# Reading a minibinder's interface with a DUF952 protein

Our starting design is a helical minibinder of 85 residues, sitting against a DUF952 domain-containing protein from Teratosphaeriaceae. All the structures and binding effects here are computed, and none has been measured.

Target sequence: MATTSTVRYLYKILSSPPPIPISRTLTPVDAADGFIHLSTAAQTPETASRFFGTSSTLWIVKIDLEKLEAGQGELRWEESKNHGVFAHLYGADVAASAVVEVLEKRRTEGEEWQGLLQGFEV

Starting binder: MSFEELKREYEEIVEELLEELGVELSEEHRELVEKLILAFTRHIMRKYSDEAGIQEMIRRFRMFMRDVFESGDYDMIYWFIELHQ

In silico complex, binder last:
């Protein structure tokens, strides 16, 4: 996809404080699929809203794409059924050297993740 | 292994974990777990044809469900279902 060449950062959405490095087996979904699910800045609000609907606190790990690609493993951009093309990291953990920052985001009653998680750096 | 045999394996794992951990499922969460079992069974049967791969995925299912029941994070079930249904 032509738009993937403009992506500088990827984001991992977690419902608990992340250990760094982020293991391929950290979350049940990643462990079951065999790769780490990652989101772009544009994808993060909707992904959080759709799939973290019971969480009042999220940890958003900002990851440098170039450093991630320079490391071990393989980054693949794959169609996720009815949700678009997402970055999947095969064969490696997210190394500490690729992590730019960890953002703790909290919402209160009546707030939605989609609005709160806008404006992440592309 | 057949679809029904694998599905039964997952059902047994869930029953074992609920008993071991002393977890009582709400009607909503029970429905999610039932849907997950179907989604996981379909996904694995599509992806793997060899016995070793199927056995590894049974082990991963056990870890998945244990993590969910221990943490109470049922969003992960919903996510898997949406990605693989």
């Amino acid at each position: 996809m032509a738009t993937t060449s403009t992506v500088r950062y990827l984001y991992k959405i977690l419902s608990s404080p992340p250990p760094i490095p982020i293991s391929r087996t950290l979350t049940p979904v990643d462990a079951a699929d065999g790769f780490i699910h990652l989101s772009t800045a544009a994808q993060t609000p909707e992904t959080a809203s759709r799939f973290f609907g019971t969480s009042s606190t999220l940890w958003i790990v900002k990851i440098d794409l170039e450093k991630l690609e320079a490391g071990q493993g393989e980054l693949r951009w794959e169609e996720s059924k009815n949700h678009g093309v997402f970055a999947h990291l095969y064969g490696a953990d997210v190394a500490a050297s690729a992590v730019v920052e960890v953002l703790e985001k909290r919402r209160t009653e009546g707030e939605e993740w989609q609005g709160l998680l806008q404006g992440f750096e592309v | 292994m057949s679809f029904e045999e694998l599905k039964r394996e997952y059902e047994e794992i869930v029953e074992e974990l609920l008993e071991e951990l002393g977890v009582e499922l709400s009607e909503e969460h029970r429905e999610l777990v039932e849907k997950l079992i179907l989604a996981f069974t379909r996904h694995i049967m599509r992806k793997y044809s060899d016995e070793a791969g199927i056995q590894e995925m049974i082990r991963r299912f056990r870890m998945f469900m244990r993590d969910v029941f221990e943490s109470g994070d049922y969003d992960m079930i919903y996510w898997f279902i949406e990605l693989h249904q």

The binder's helix 4 makes most of the contacts. Its M76 and W79 lie against target V29 and F52, its Y78 rests on target F51, and its E82 forms a salt bridge with target R50. From helices 2 and 3, binder F40, R60 and F64 meet a short target helix spanning P28 to D33. Each round is compared with the running best, initially this design.

## Along the target's short helix

Q: In round 1, is the F80W variant predicted to bind less well than the running best?

A: No, about as well, and F80 stays. The binder's phenylalanine rests on target A32, whereas tryptophan meets target V29 and hydrogen-bonds to D33. Other contacts disappear, including that of binder F40 with target A32, so gains and losses may cancel.

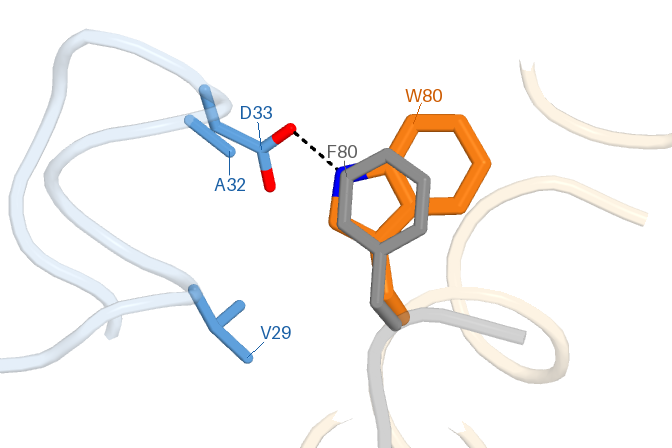
F80W beside target V29, A32 and D33, with the old side chain gray, the new one orange and target residues blue. Dashes in these pictures mark polar contacts in a single prediction; the text follows the consensus of the predictions, so the two can differ.

Q: If M76T goes into the binder, is the modelled complex more or less stable?

A: Less stable. Methionine lies against target P28, V29 and F52, while the threonine variant cannot be placed reliably. A short, branched side chain probably cannot span that surface.

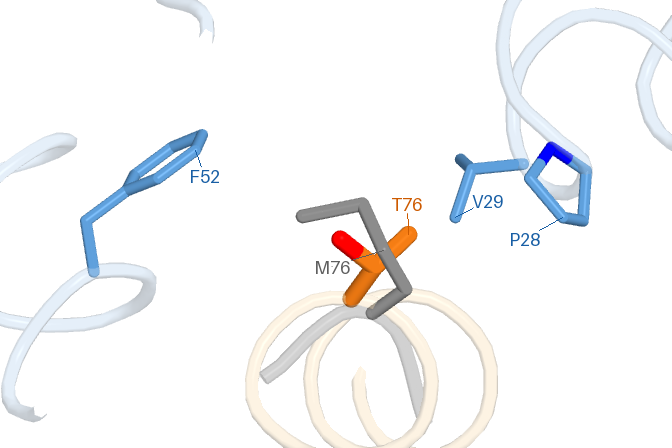
M76T beside target P28, V29 and F52.

Q: Does F40T/R60I do anything to predicted binding?

A: Yes, it weakens it. The replacements remove a ring that rests on target A32 and a hydrogen-bond donor to the backbone of target A31. The resulting arrangement is uncertain, and we cannot divide the blame between them.

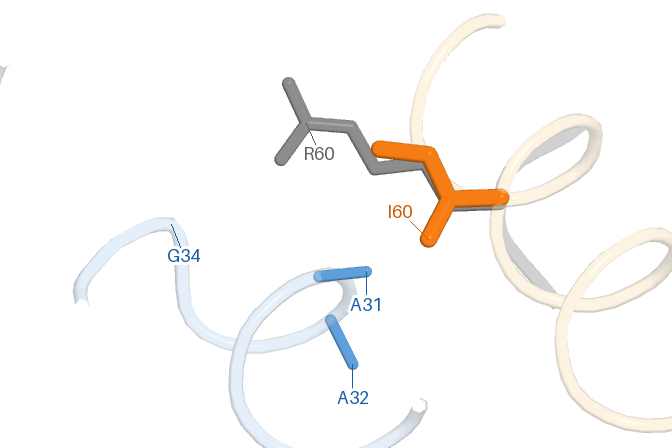
R60I laid onto the earlier design's pose, with target A31, A32 and G34.

Q: Help me check this one: is the M76Q version expected to be a better binder than the running best?

A: Yes, far better, and it becomes the running best. Glutamine gives up methionine's contact with target F52, stays against P28 and V29, and adds a hydrogen bond to the V29 backbone. The likely advantage is a similar reach ending in an amide that can pair with the target's main chain.

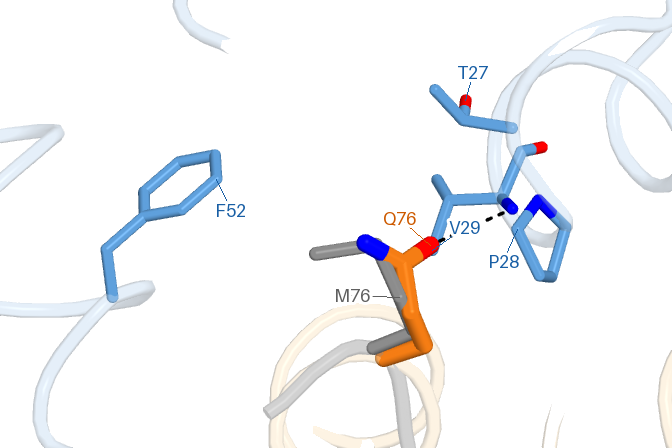
M76Q beside target T27, P28, V29 and F52.

Q: Is the F80I variant predicted to bind less well than this running best?

A: Yes, far less well. Binder F80 touches target A32, and with isoleucine no dependable binding mode emerges. Since tryptophan is tolerated in round 1, this position seems to need a broad aromatic ring.

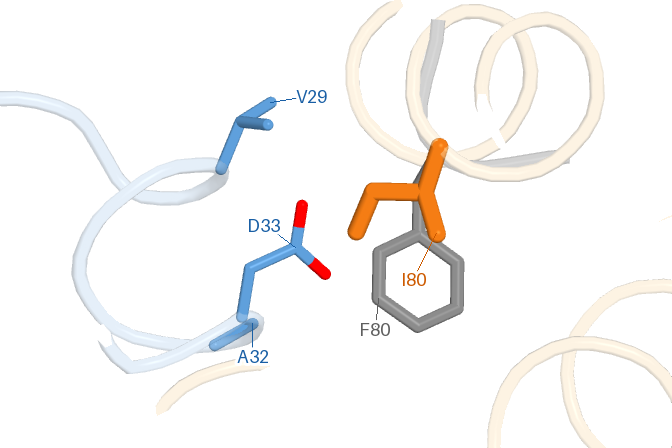
F80I beside target V29, A32 and D33.

Q: With F64L in the binder, is the computed complex more or less stable?

A: Much less stable. Binder F64 now covers target P28, V29 and A32, and the leucine variant has no clear seat on the target. Leucine is also hydrophobic, but probably too small to cover that face of the helix.

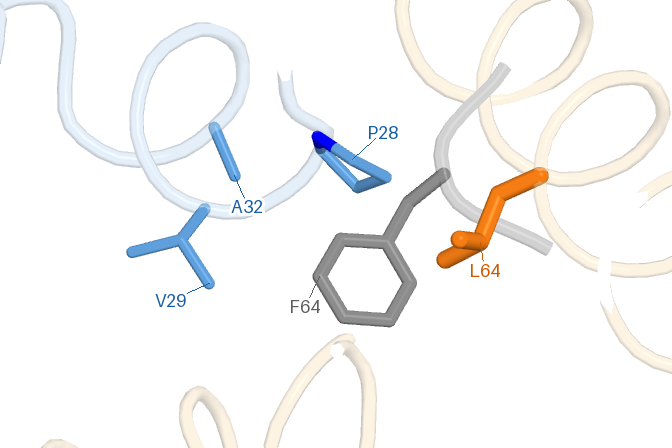
F64L beside target P28, V29 and A32.

Q: Does Q76S change predicted binding at all?

A: Yes, it weakens it greatly. Glutamine touches target P28 and V29 and bonds to the latter's backbone, while the serine variant's placement is unresolved. Serine can form hydrogen bonds too, so we may infer that polarity needs sufficient reach to be useful here.

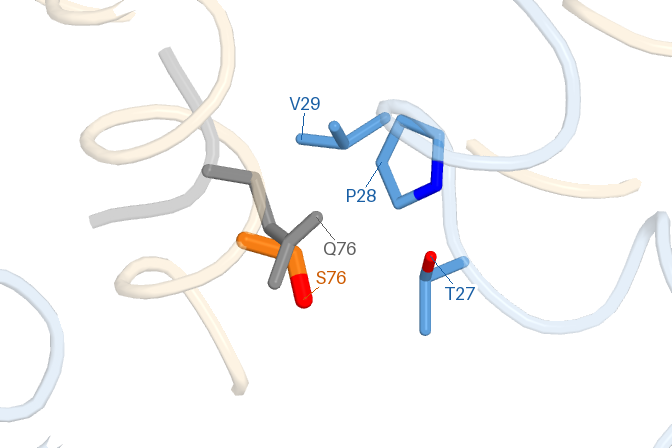
Q76S beside target T27, P28 and V29.

## Around target H37 and A32

Q: Would you expect the L83H version to be a better binder than the running best?

A: No, it is predicted to be far poorer. Binder L83, near the end of helix 4, leans on target H37. The variant yields no trustworthy geometry, but a rigid, polar ring may be a poor substitute for that nonpolar contact.

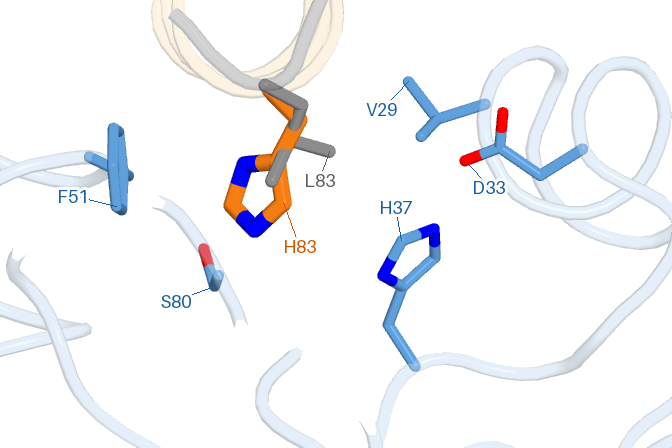
L83H beside target V29, D33, H37, F51 and S80.

Q: Does the R60T variant bind less well in the model?

A: Yes, less well. In the running best, binder R60 hydrogen-bonds to the backbone of target A32, whereas threonine simply touches target A31. Binder H43 and K47 gain hydrogen bonds to target D33, but binder F64 and Q76 lose hold of target V29. The long arginine may therefore help seat its neighbours.

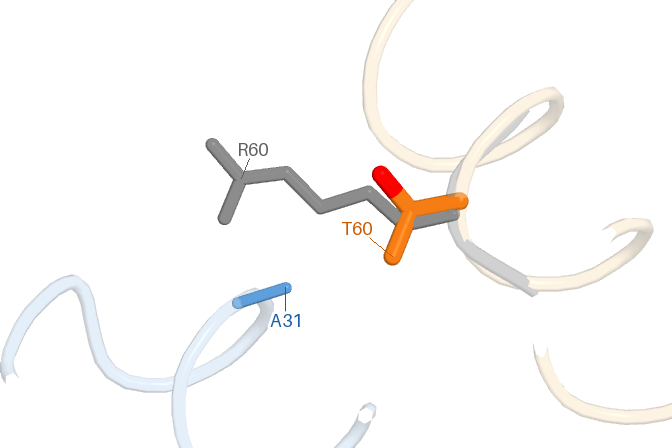
R60T with target A31, the old binder laid onto the new pose.

Q: If F40V/L83M goes in, is the modelled complex more or less stable?

A: Much less stable. Binder F40 and L83 rest on target A32 and H37 respectively, and the variant cannot be positioned with confidence. Valine's short reach or methionine's different shape could be responsible, and this round does not separate them.

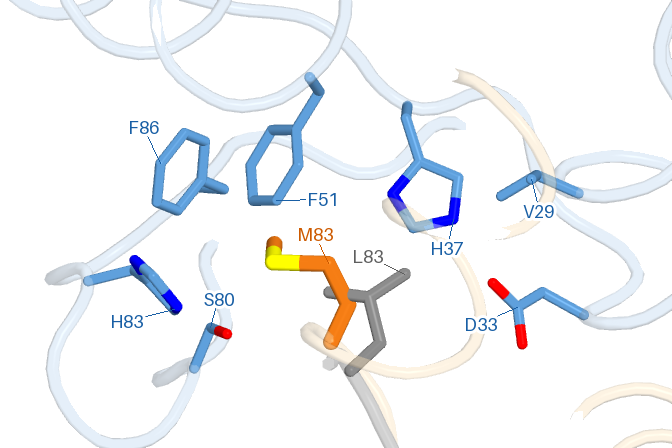
L83M among target residues including V29, D33, H37 and F51.

Q: Does F64M have any effect on computed binding?

A: Yes, it weakens it sharply. The ring over target P28, V29 and A32 gives way to a flexible chain, and the fit becomes uncertain. Taken with leucine, this suggests that the flat aromatic face matters, as it often does against proline.

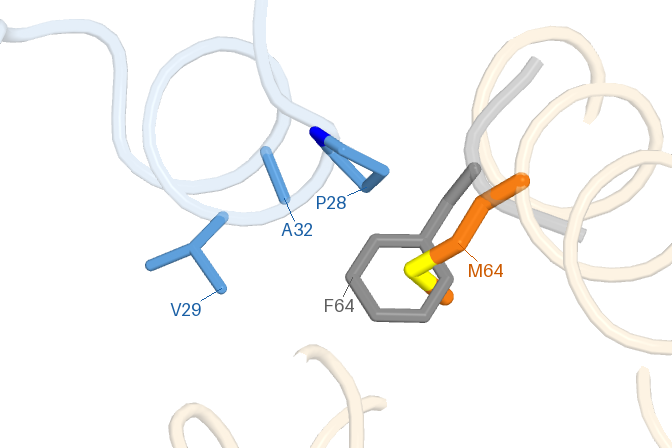
F64M beside target P28, V29 and A32.

## Beside target T27 and P28

Q: Check this one with me: is the D67M version predicted to be the better binder?

A: Yes, by a wide margin, and it joins Q76 in the running best. Aspartate, on binder helix 3, only grazes target P28, while methionine settles against both T27 and P28. Binder M63 also gains contact with target A31, and binder V68 with target P28. A longer, uncharged side chain plausibly extends the nonpolar patch without the cost of stripping water from a carboxylate.

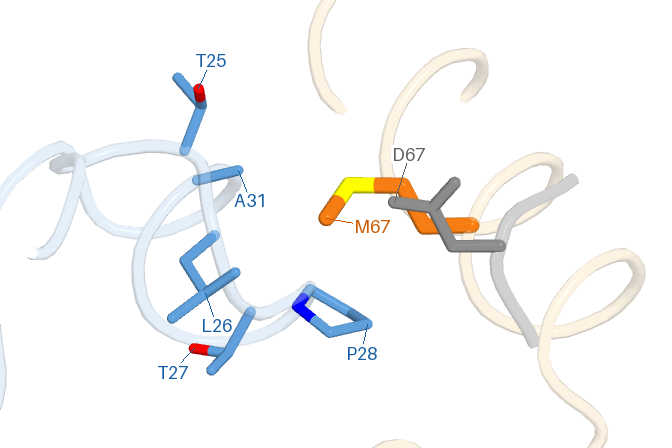
D67M beside target T25, L26, T27, P28 and A31.

Q: Is the H43N/Q76H variant expected to bind less well than the running best?

A: Yes, far less well. Binder position 43 makes no lasting target contact before or after. At binder position 76, histidine still touches target P28 but loses both the packing and the backbone hydrogen bond at V29. That makes Q76H the likelier cause, although it is not tested alone.

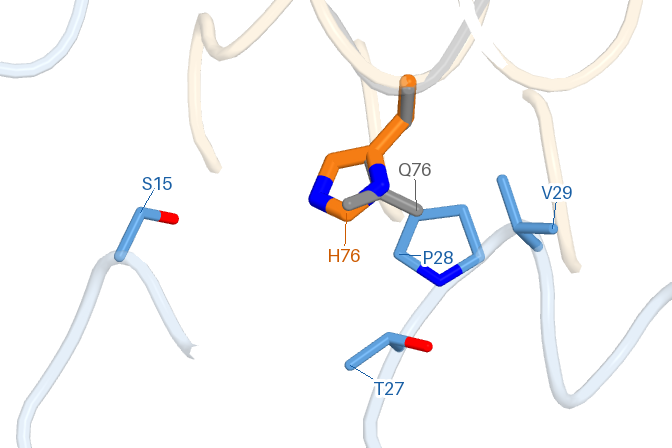
Q76H beside target S15, T27, P28 and V29.

## The target's aromatic patch and the neighbouring helix

Q: If W79Y goes into the binder, is the predicted complex more or less stable?

A: About equally stable, so the running best is unchanged. Tyrosine meets target V29, F51 and F52 just as tryptophan does, and binder L83 gains contact with target H37. The smaller ring appears sufficient.

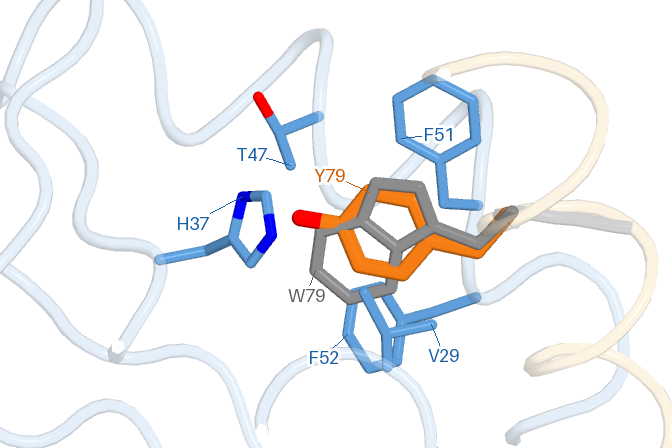
W79Y beside target V29, H37, T47, F51 and F52.

Q: Does W79I do anything to modelled binding?

A: Not really, it is neutral and is not carried forward. Isoleucine also reaches target V29, F51 and F52, suggesting that hydrophobic bulk serves here without a ring. Along helix 4, binder Y78 and L83 gain contacts while D75 and the nearby loop residue D73 lose some, perhaps an even trade.

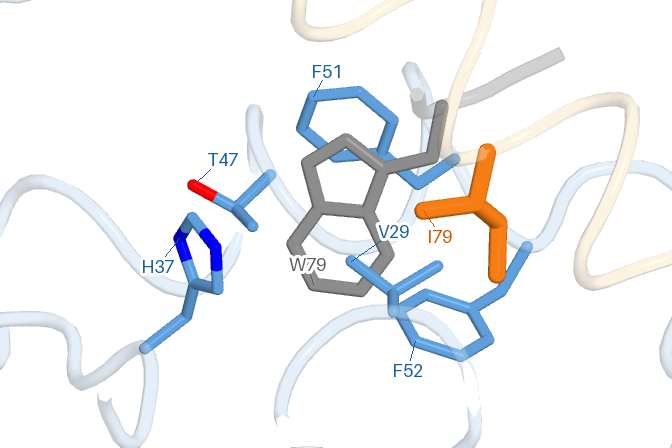
W79I beside target V29, H37, T47, F51 and F52.

Q: What is your verdict on F40Y/M67Q: is it a better binder in the prediction?

A: No, a far poorer one. Tyrosine keeps the contact with target A32, but glutamine leaves target T27 and P28 and merely brushes L26. Binder R60 also loses its backbone bonds to target A32 and D33. Losing methionine's packing is a plausible cause, though tyrosine's added hydroxyl may contribute.

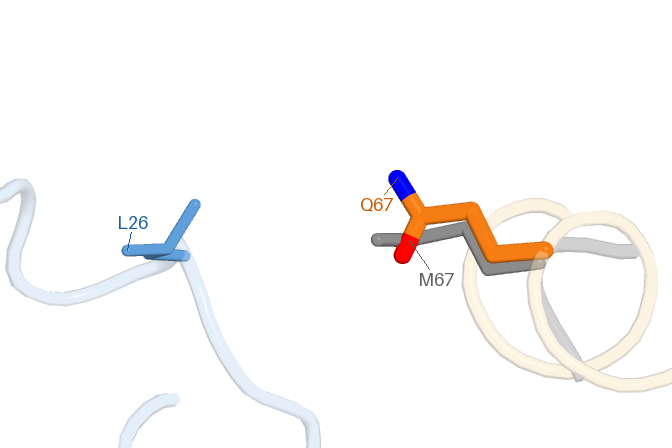
M67Q with target L26, the old binder laid onto the new pose.

Q: Is the M57G/W79Y variant predicted to bind less well than the running best?

A: No, better, and both replacements are kept. Tyrosine again meets target V29, F51 and F52, and binder L83 again picks up target H37. Because W79Y alone is neutral, the gain points to M57G, by itself or together with the tyrosine. In this background neither methionine nor glycine at that helix 3 position holds a target contact, so the contacts do not explain it.

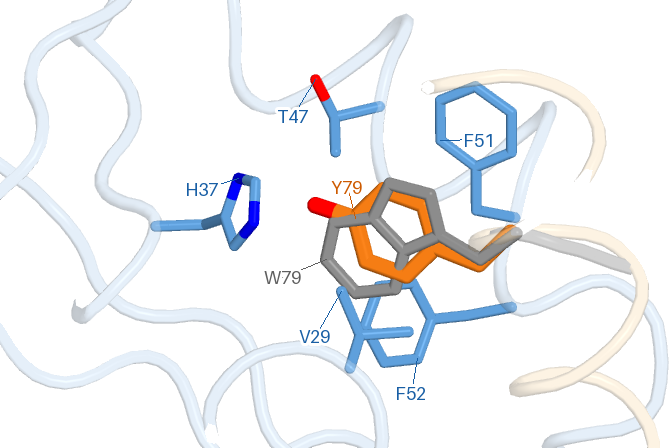
W79Y beside target V29, H37, T47, F51 and F52.

## What this target wants from a binder

The best design of the series carries M57G/D67M/M76Q/W79Y. It is predicted to bind far better than the start, with a confidently modelled interface.

Final binder: MSFEELKREYEEIVEELLEELGVELSEEHRELVEKLILAFTRHIMRKYSDEAGIQEGIRRFRMFMRMVFESGDYDQIYYFIELHQ

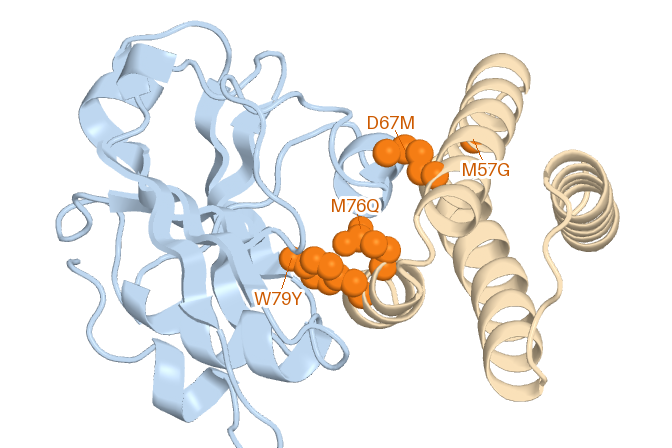
The final complex, with the target pale blue, the binder pale orange and side chains that differ from the start as orange spheres.

The predictions favor a binder that covers the target's short helix with nonpolar side chains while hydrogen-bonding to its backbone. On the binder, that means phenylalanine at 64, an aromatic ring at 80 and methionine at 67, with glutamine at 76 and arginine at 60 reaching the target's main chain. They also favor binder L83 against target H37 and binder F40 against target A32, although F40 is only ever replaced in pairs.

Binder position 79 is more forgiving, accepting tryptophan, tyrosine or isoleucine, and glycine at 57 is favored alongside the tyrosine for reasons that remain unclear. Binder D75, Y78, E82 and H84 contact the target in both the starting and final designs, but their preferences are untested.

The predictions argue against leucine or methionine at binder position 64, isoleucine at 80, threonine at 60, histidine at 83, and short polar side chains at 76. They also disfavor aspartate at 67 and, on the less certain evidence of paired replacements, glutamine at 67 and histidine at 76.